User: How does a nanobody grip a largely helical surface where charged lysines and a histidine lie among nonpolar side chains? The target is large ribosomal subunit protein uL18 from Nitrosomonas.

Target: MLLNTKQMRLRRAKATRIKIGNSRQFRLSVHKSNNHIYAQILDPSSNRVIVSASTVEAEVKKQYPSGGTIEAAKYVGHLVAKKSIESQIYEVAFDRSGFKYHGRIKALADAARSAGMKF

Starting nanobody: QVQLVESGGGLVQAGGSLRLSCAASGFTDDYYILAWFRRAPGKEREFVAYIVVDFGETEYTDSVKGRFTISRDHAKNTVSLQMNSLRPEDTAVYYCAKPEYIYLGDYKYWGQGTRVTVSA

Co-folded model of the target and the binder:
Amino acid sequence: MLLNTKQMRLRRAKATRIKIGNSRQFRLSVHKSNNHIYAQILDPSSNRVIVSASTVEAEVKKQYPSGGTIEAAKYVGHLVAKKSIESQIYEVAFDRSGFKYHGRIKALADAARSAGMKF
Amino acid sequence: QVQLVESGGGLVQAGGSLRLSCAASGFTDDYYILAWFRRAPGKEREFVAYIVVDFGETEYTDSVKGRFTISRDHAKNTVSLQMNSLRPEDTAVYYCAKPEYIYLGDYKYWGQGTRVTVSA
């Protein structure tokens, strides 16, 4: 019997979050759907969102009407990194929420690193 | 090795226009920032404008807003600074610069500069 893709992703995300929670580090958490990608910076002590960026935002939709693309993911990585650095958060633990590190997830992460974030 | 080459400087009367170009090479990134700085005689280098290449995000120093436009020239694969309504205080050597990281660290790479002289 094959586990479905969502169940496998949730199992990987849980293991990653347990490890990150013990590190006392800000977390860059990334989620995606077929049409969109979302990124958040989370406070390690309160688990509150400090900054966020996503393809559902009006500003992003204007430039990237199709939110399910590598280009849109790269731009979201750029935006979340800019906001994080403006909030003086430079180093994070990357939480890919159980998604594999390729495609849109990798494009978002690579852009955030090139913008100046460390993880 | 990163190389930045400026061109397009010259002598122009106040109220005139010039277009500067920066050819950037020696790196493989398709996502980076290029900035223009200028140094007037006897003064320190000052920021003019930047563009995030391929995203088109720009910023300008206040004294050039509405007069200068930074853009990517896809045909020549360069970054250009269109300077309109030039004033004598725009007289400077203009430099193209690139940081290692887009929003962090100092501008690491610099061109040799191109001179702009604006006569009264």

Model: It has to cover nonpolar surface while leaving polar groups with partners or access to water. All structures and binding effects here are computer predictions, not measurements. Numbering is sequential along each chain and follows no antibody scheme.

User: What does Phe55Tyr do in the binder's CDR2?

Model: Phe55 rests against target Lys74, Tyr75 and His78. The variant underperforms the starting design in silico. The model cannot place it reliably, so poor accommodation of the added hydroxyl is only a guess.

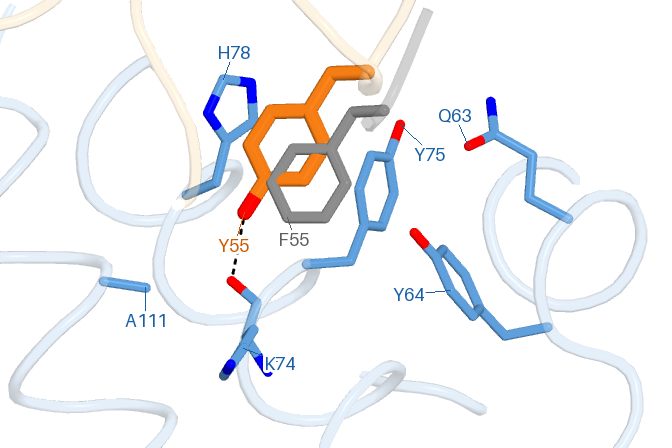
Phe55Tyr, with the old side chain gray, the new one orange, and target residues including Lys74, Tyr75 and His78 blue. These views use one predicted model apiece and draw its polar contacts as dashes; the description keeps to bonds found in a majority of the models.

User: And Asp54Met, next door?

Model: Asp54 has no steady target contact. The mutation is predicted to stabilize the complex greatly, and this variant becomes the incumbent. Met54 only grazes target Lys74, while binder Tyr101 gains target Ser114 and binder Tyr31 loses Lys74. These small changes hardly explain so large a gain.

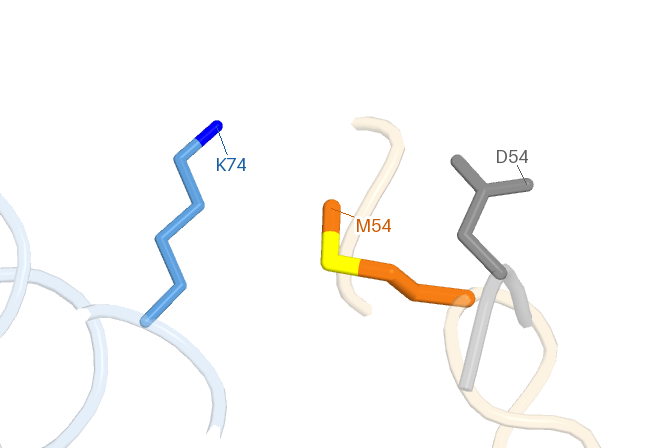
Asp54Met beside target Lys74.

User: What about Tyr31Ala in CDR1?

Model: Tyr31 hydrogen-bonds to target His78 and lies against it, Ala111 and Ser114. By the model, the variant is less likely to bind than the incumbent. Alanine merely brushes Ser114, so the lost bond and ring packing probably account for the decline.

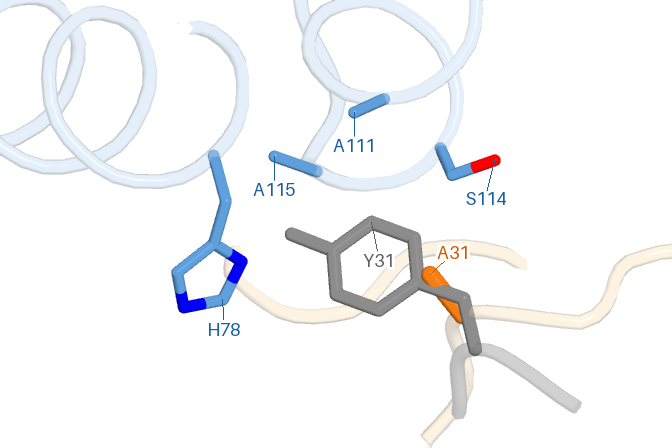
Tyr31Ala with target His78, Ala111, Ser114 and Ala115.

User: How does Tyr103His fare in CDR3?

Model: Tyr103 contacts target His78, Lys82, Ile85 and Ala115, with a hydrogen bond to His78 and a backbone bond to Ala115. Histidine underperforms in silico. It still bonds to both and reaches target Ala81, but loses Ile85, and binder Glu57 loses its salt bridge to Lys82. The larger ring may fill this patch better.

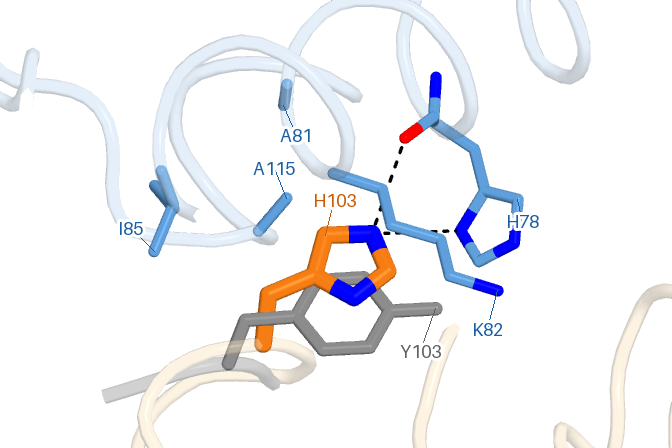
Tyr103His with target His78, Ala81, Lys82 and Ile85.

User: What happens with Met54Glu?

Model: Met54 lightly touches target Lys74. Glutamate is predicted to destabilize the complex. It forms a salt bridge with Lys74, but the pose shifts, separating binder Phe55 from target Tyr64 and binder Tyr101 from target Ser114. The charge pair may not repay that lost packing.

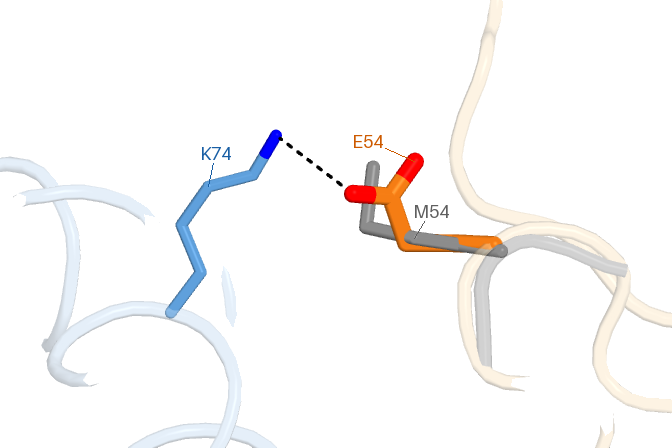
Met54Glu beside target Lys74.

User: And Tyr31Ser?

Model: The tyrosine spans target His78, Ala111 and Ser114. This variant underperforms in silico. Serine scarcely reaches Ser114, and the pose moves. Binder Asp29 gains a hydrogen bond to target Ser114, apparently too little to replace the ring and its bond to His78.

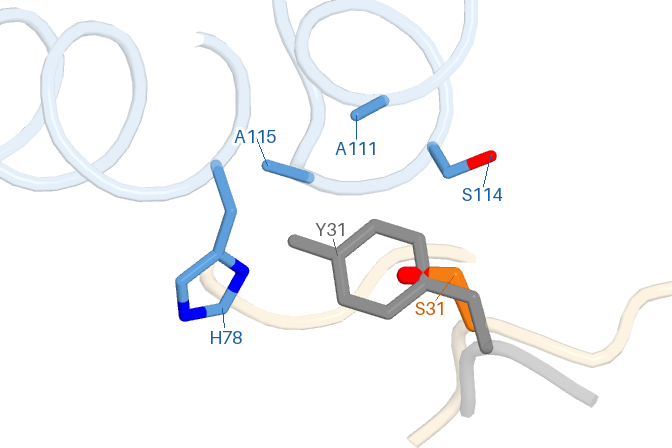
Tyr31Ser with target His78, Ala111 and Ser114.

User: What does Ile102Thr change in CDR3?

Model: Ile102 bonds backbone to backbone with target Ser114 and leans on Ala115. Predicted stability is about the same, so the incumbent stays. Threonine keeps both contacts, plausibly because it is also beta-branched and the bond needs only the main chain.

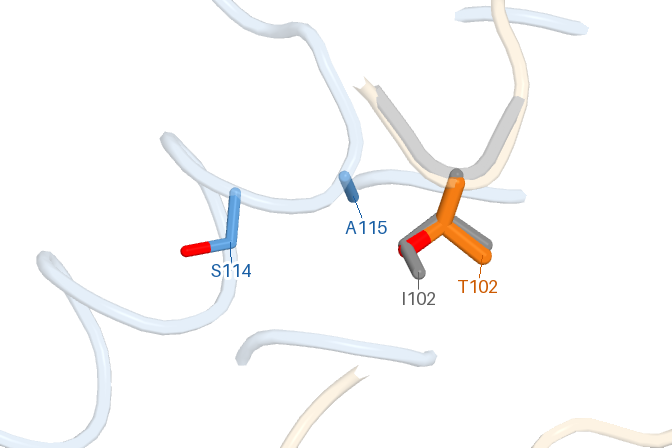
Ile102Thr with target Ser114 and Ala115.

User: And its neighbor, with Tyr101Gln?

Model: Tyr101 lies against target Ser114 and Gly116. The model finds the variant about as likely to bind, and it is not kept. Glutamine retains Gly116 and trades Ser114 for a hydrogen bond to the backbone of target Arg113, seemingly an even exchange.

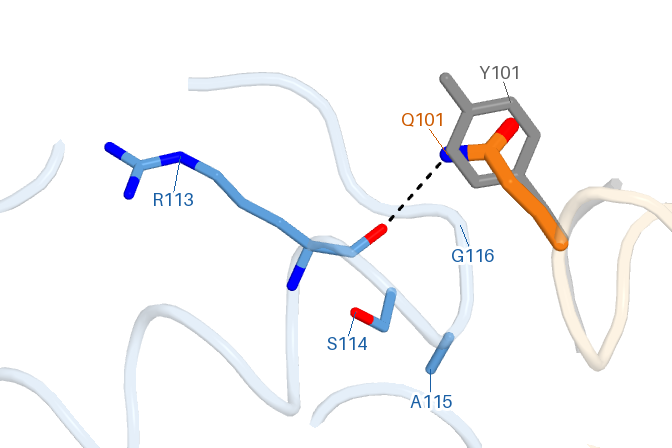
Tyr101Gln with target Arg113, Ser114 and Gly116.

User: How about Tyr31Phe?

Model: Tyr31 bonds to target His78 and also covers Ala111 and Ser114. The mutation is predicted to destabilize the complex severely, and no reliable pose emerges. Losing the hydroxyl probably matters, but that does not explain why phenylalanine fares worse than alanine or serine.

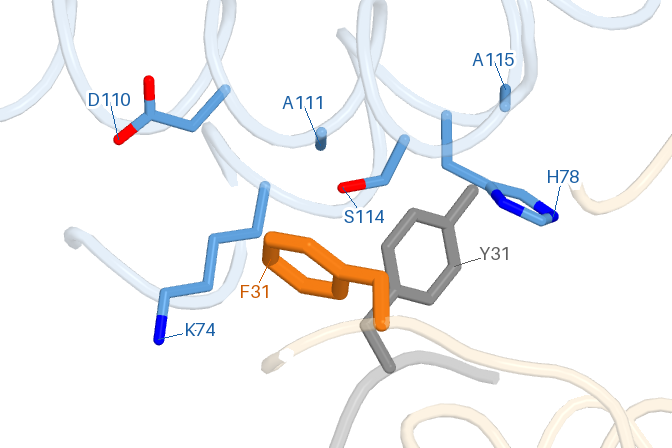
Tyr31Phe with target residues including His78, Ala111 and Ser114.

User: What comes of Tyr31His/Tyr103Ile?

Model: Both tyrosines contact target His78 and hydrogen-bond to it. The variant is far less likely to bind, by the model. Its placement is uncertain. Disturbing two partners of His78 may be costly, but this pair alone cannot divide the blame.

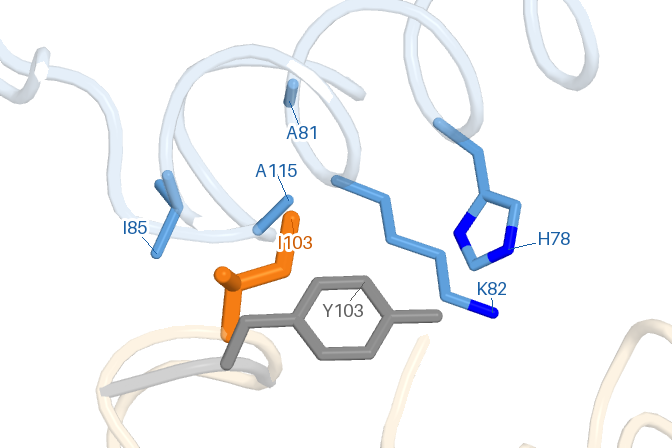
Tyr103Ile, with the variant laid onto the earlier design's pose, near target His78, Lys82 and Ile85.

User: And Tyr103Ile alone?

Model: Tyr103 reaches target His78, Lys82, Ile85 and Ala115. The variant underperforms in silico, though less than the pair, suggesting that Tyr31His adds harm there. Isoleucine keeps the backbone bond and the other packing but loses His78 entirely, a likely cause of the decline.

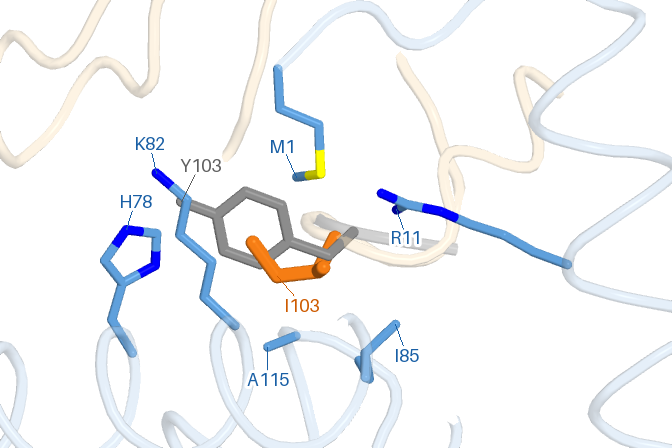
Tyr103Ile, with the old binder laid onto the new pose, near target His78, Lys82, Ile85 and Ala115.

User: What does Ile102Val do?

Model: Ile102 holds the backbone of target Ser114 and touches Ala115. Valine outperforms it in silico and joins Met54 in the incumbent. Both contacts persist, while binder Tyr31 gains target Ala115 and binder Met54 settles against target Lys74. The smaller side chain may let its neighbors seat better. That is uncertain, since the losses include binder Glu57's salt bridge and binder Tyr103's bond to target His78.

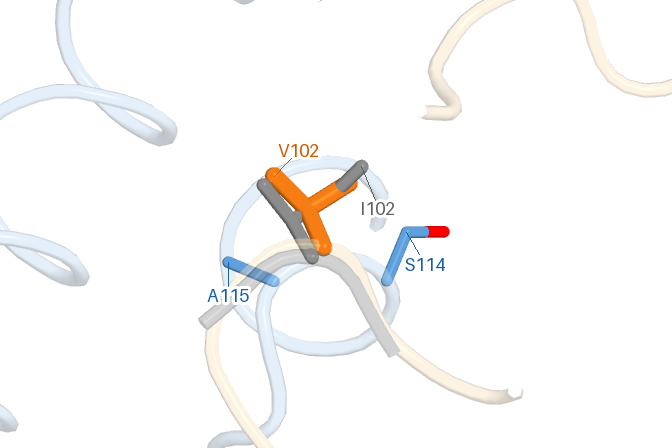
Ile102Val with target Ser114 and Ala115.

User: What about Tyr101Gly?

Model: Tyr101 still sits against target Ser114 and Gly116. Glycine is predicted to destabilize the complex greatly. There is no dependable pose to inspect, but removing the whole side chain may leave CDR3 too flexible.

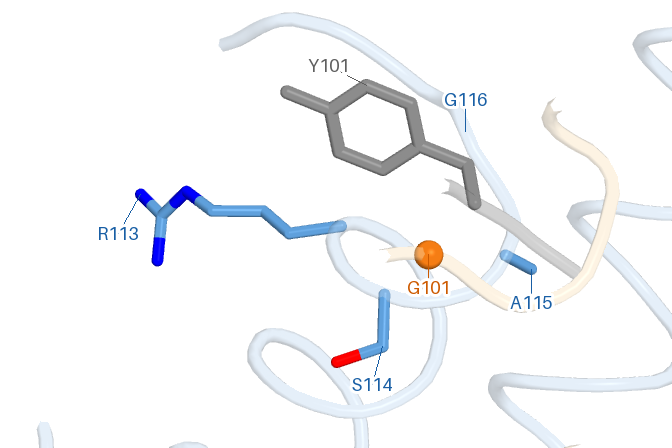
Tyr101Gly with target Arg113, Ser114 and Gly116.

User: And Ile33Leu/Tyr101Arg?

Model: Ile33, in CDR1, has no steady target contact, while Tyr101 meets target Ser114 and Gly116. The model rates this variant more likely to bind, and both mutations enter the incumbent. Leu33 also lacks steady contact, Arg101 keeps the tyrosine's partners, and binder Glu57 regains its salt bridge to target Lys82. That bridge may help, but neither mutation can be credited alone.

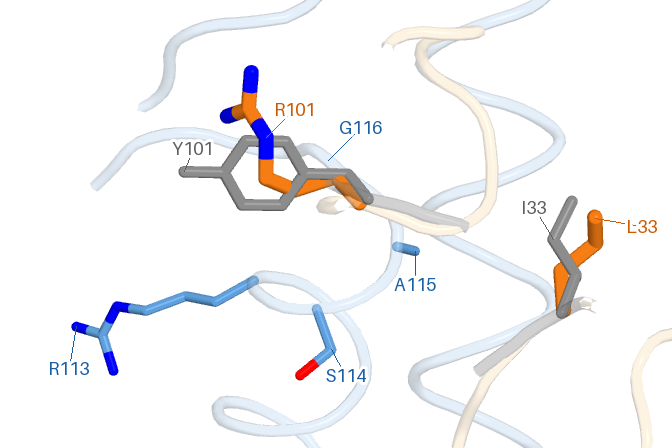
Ile33Leu/Tyr101Arg with target Arg113, Ser114 and Gly116.

User: How does Tyr31Phe/Met54Arg fare?

Model: Tyr31 bonds to target His78 and contacts it, Ala111, Ser114 and Ala115; binder Met54 rests on target Lys74. In silico, the variant underperforms by a wide margin. Phe31 keeps the packing without the bond, and Arg54 brings a positive charge near Lys74. Repulsion may contribute, although Tyr31Phe alone is already very costly in an earlier incumbent.

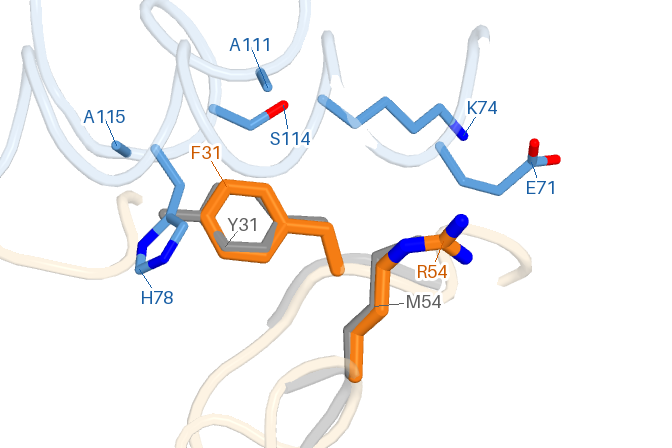
Tyr31Phe/Met54Arg, with the old binder laid onto the new pose, near target Lys74, His78 and Ser114.

User: What happens with Arg101Ser?

Model: Arg101 contacts target Ser114 and Gly116. The variant performs about equally in silico, so arginine stays. Serine skims target Ser114, Ala115 and Gly116 in a shifted pose, suggesting that close packing here is dispensable.

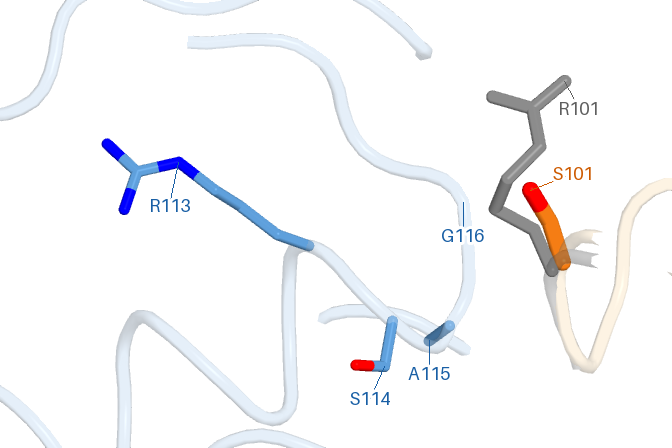
Arg101Ser with target Ser114, Ala115 and Gly116.

User: Which design is best overall?

Model: The one carrying Ile33Leu/Asp54Met/Tyr101Arg/Ile102Val. It far outperforms the start in silico, and its interface is predicted with confidence.

Final nanobody: QVQLVESGGGLVQAGGSLRLSCAASGFTDDYYLLAWFRRAPGKEREFVAYIVVMFGETEYTDSVKGRFTISRDHAKNTVSLQMNSLRPEDTAVYYCAKPERVYLGDYKYWGQGTRVTVSA

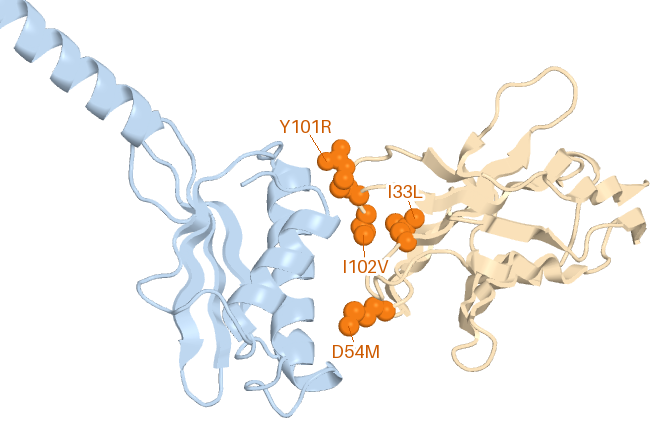
The whole final complex, with the target pale blue, the binder pale orange and the side chains that differ from the start as orange spheres.

User: So what does this target want from a binder?

Model: The predictions favor surrounding target His78 with binder Tyr31, Val52, Phe55, Glu57 and Tyr103. Among the residues tried, they prefer tyrosine at 31, for both ring and hydroxyl, tyrosine at 103 and phenylalanine at 55. Target Lys82 pairs with binder Glu57, whereas beside target Lys74 the model favors uncharged methionine at 54.

In CDR3, positions 102 and 103 make backbone bonds to target Ser114 and Ala115, and binder Leu104 covers target Ile85, Tyr90 and Gly116. Compact valine does best at 102, while 101 accepts varied side chains. The predictions argue against replacing Tyr31 or Tyr103, adding a hydroxyl at 55, placing a charge at 54, or putting glycine at 101.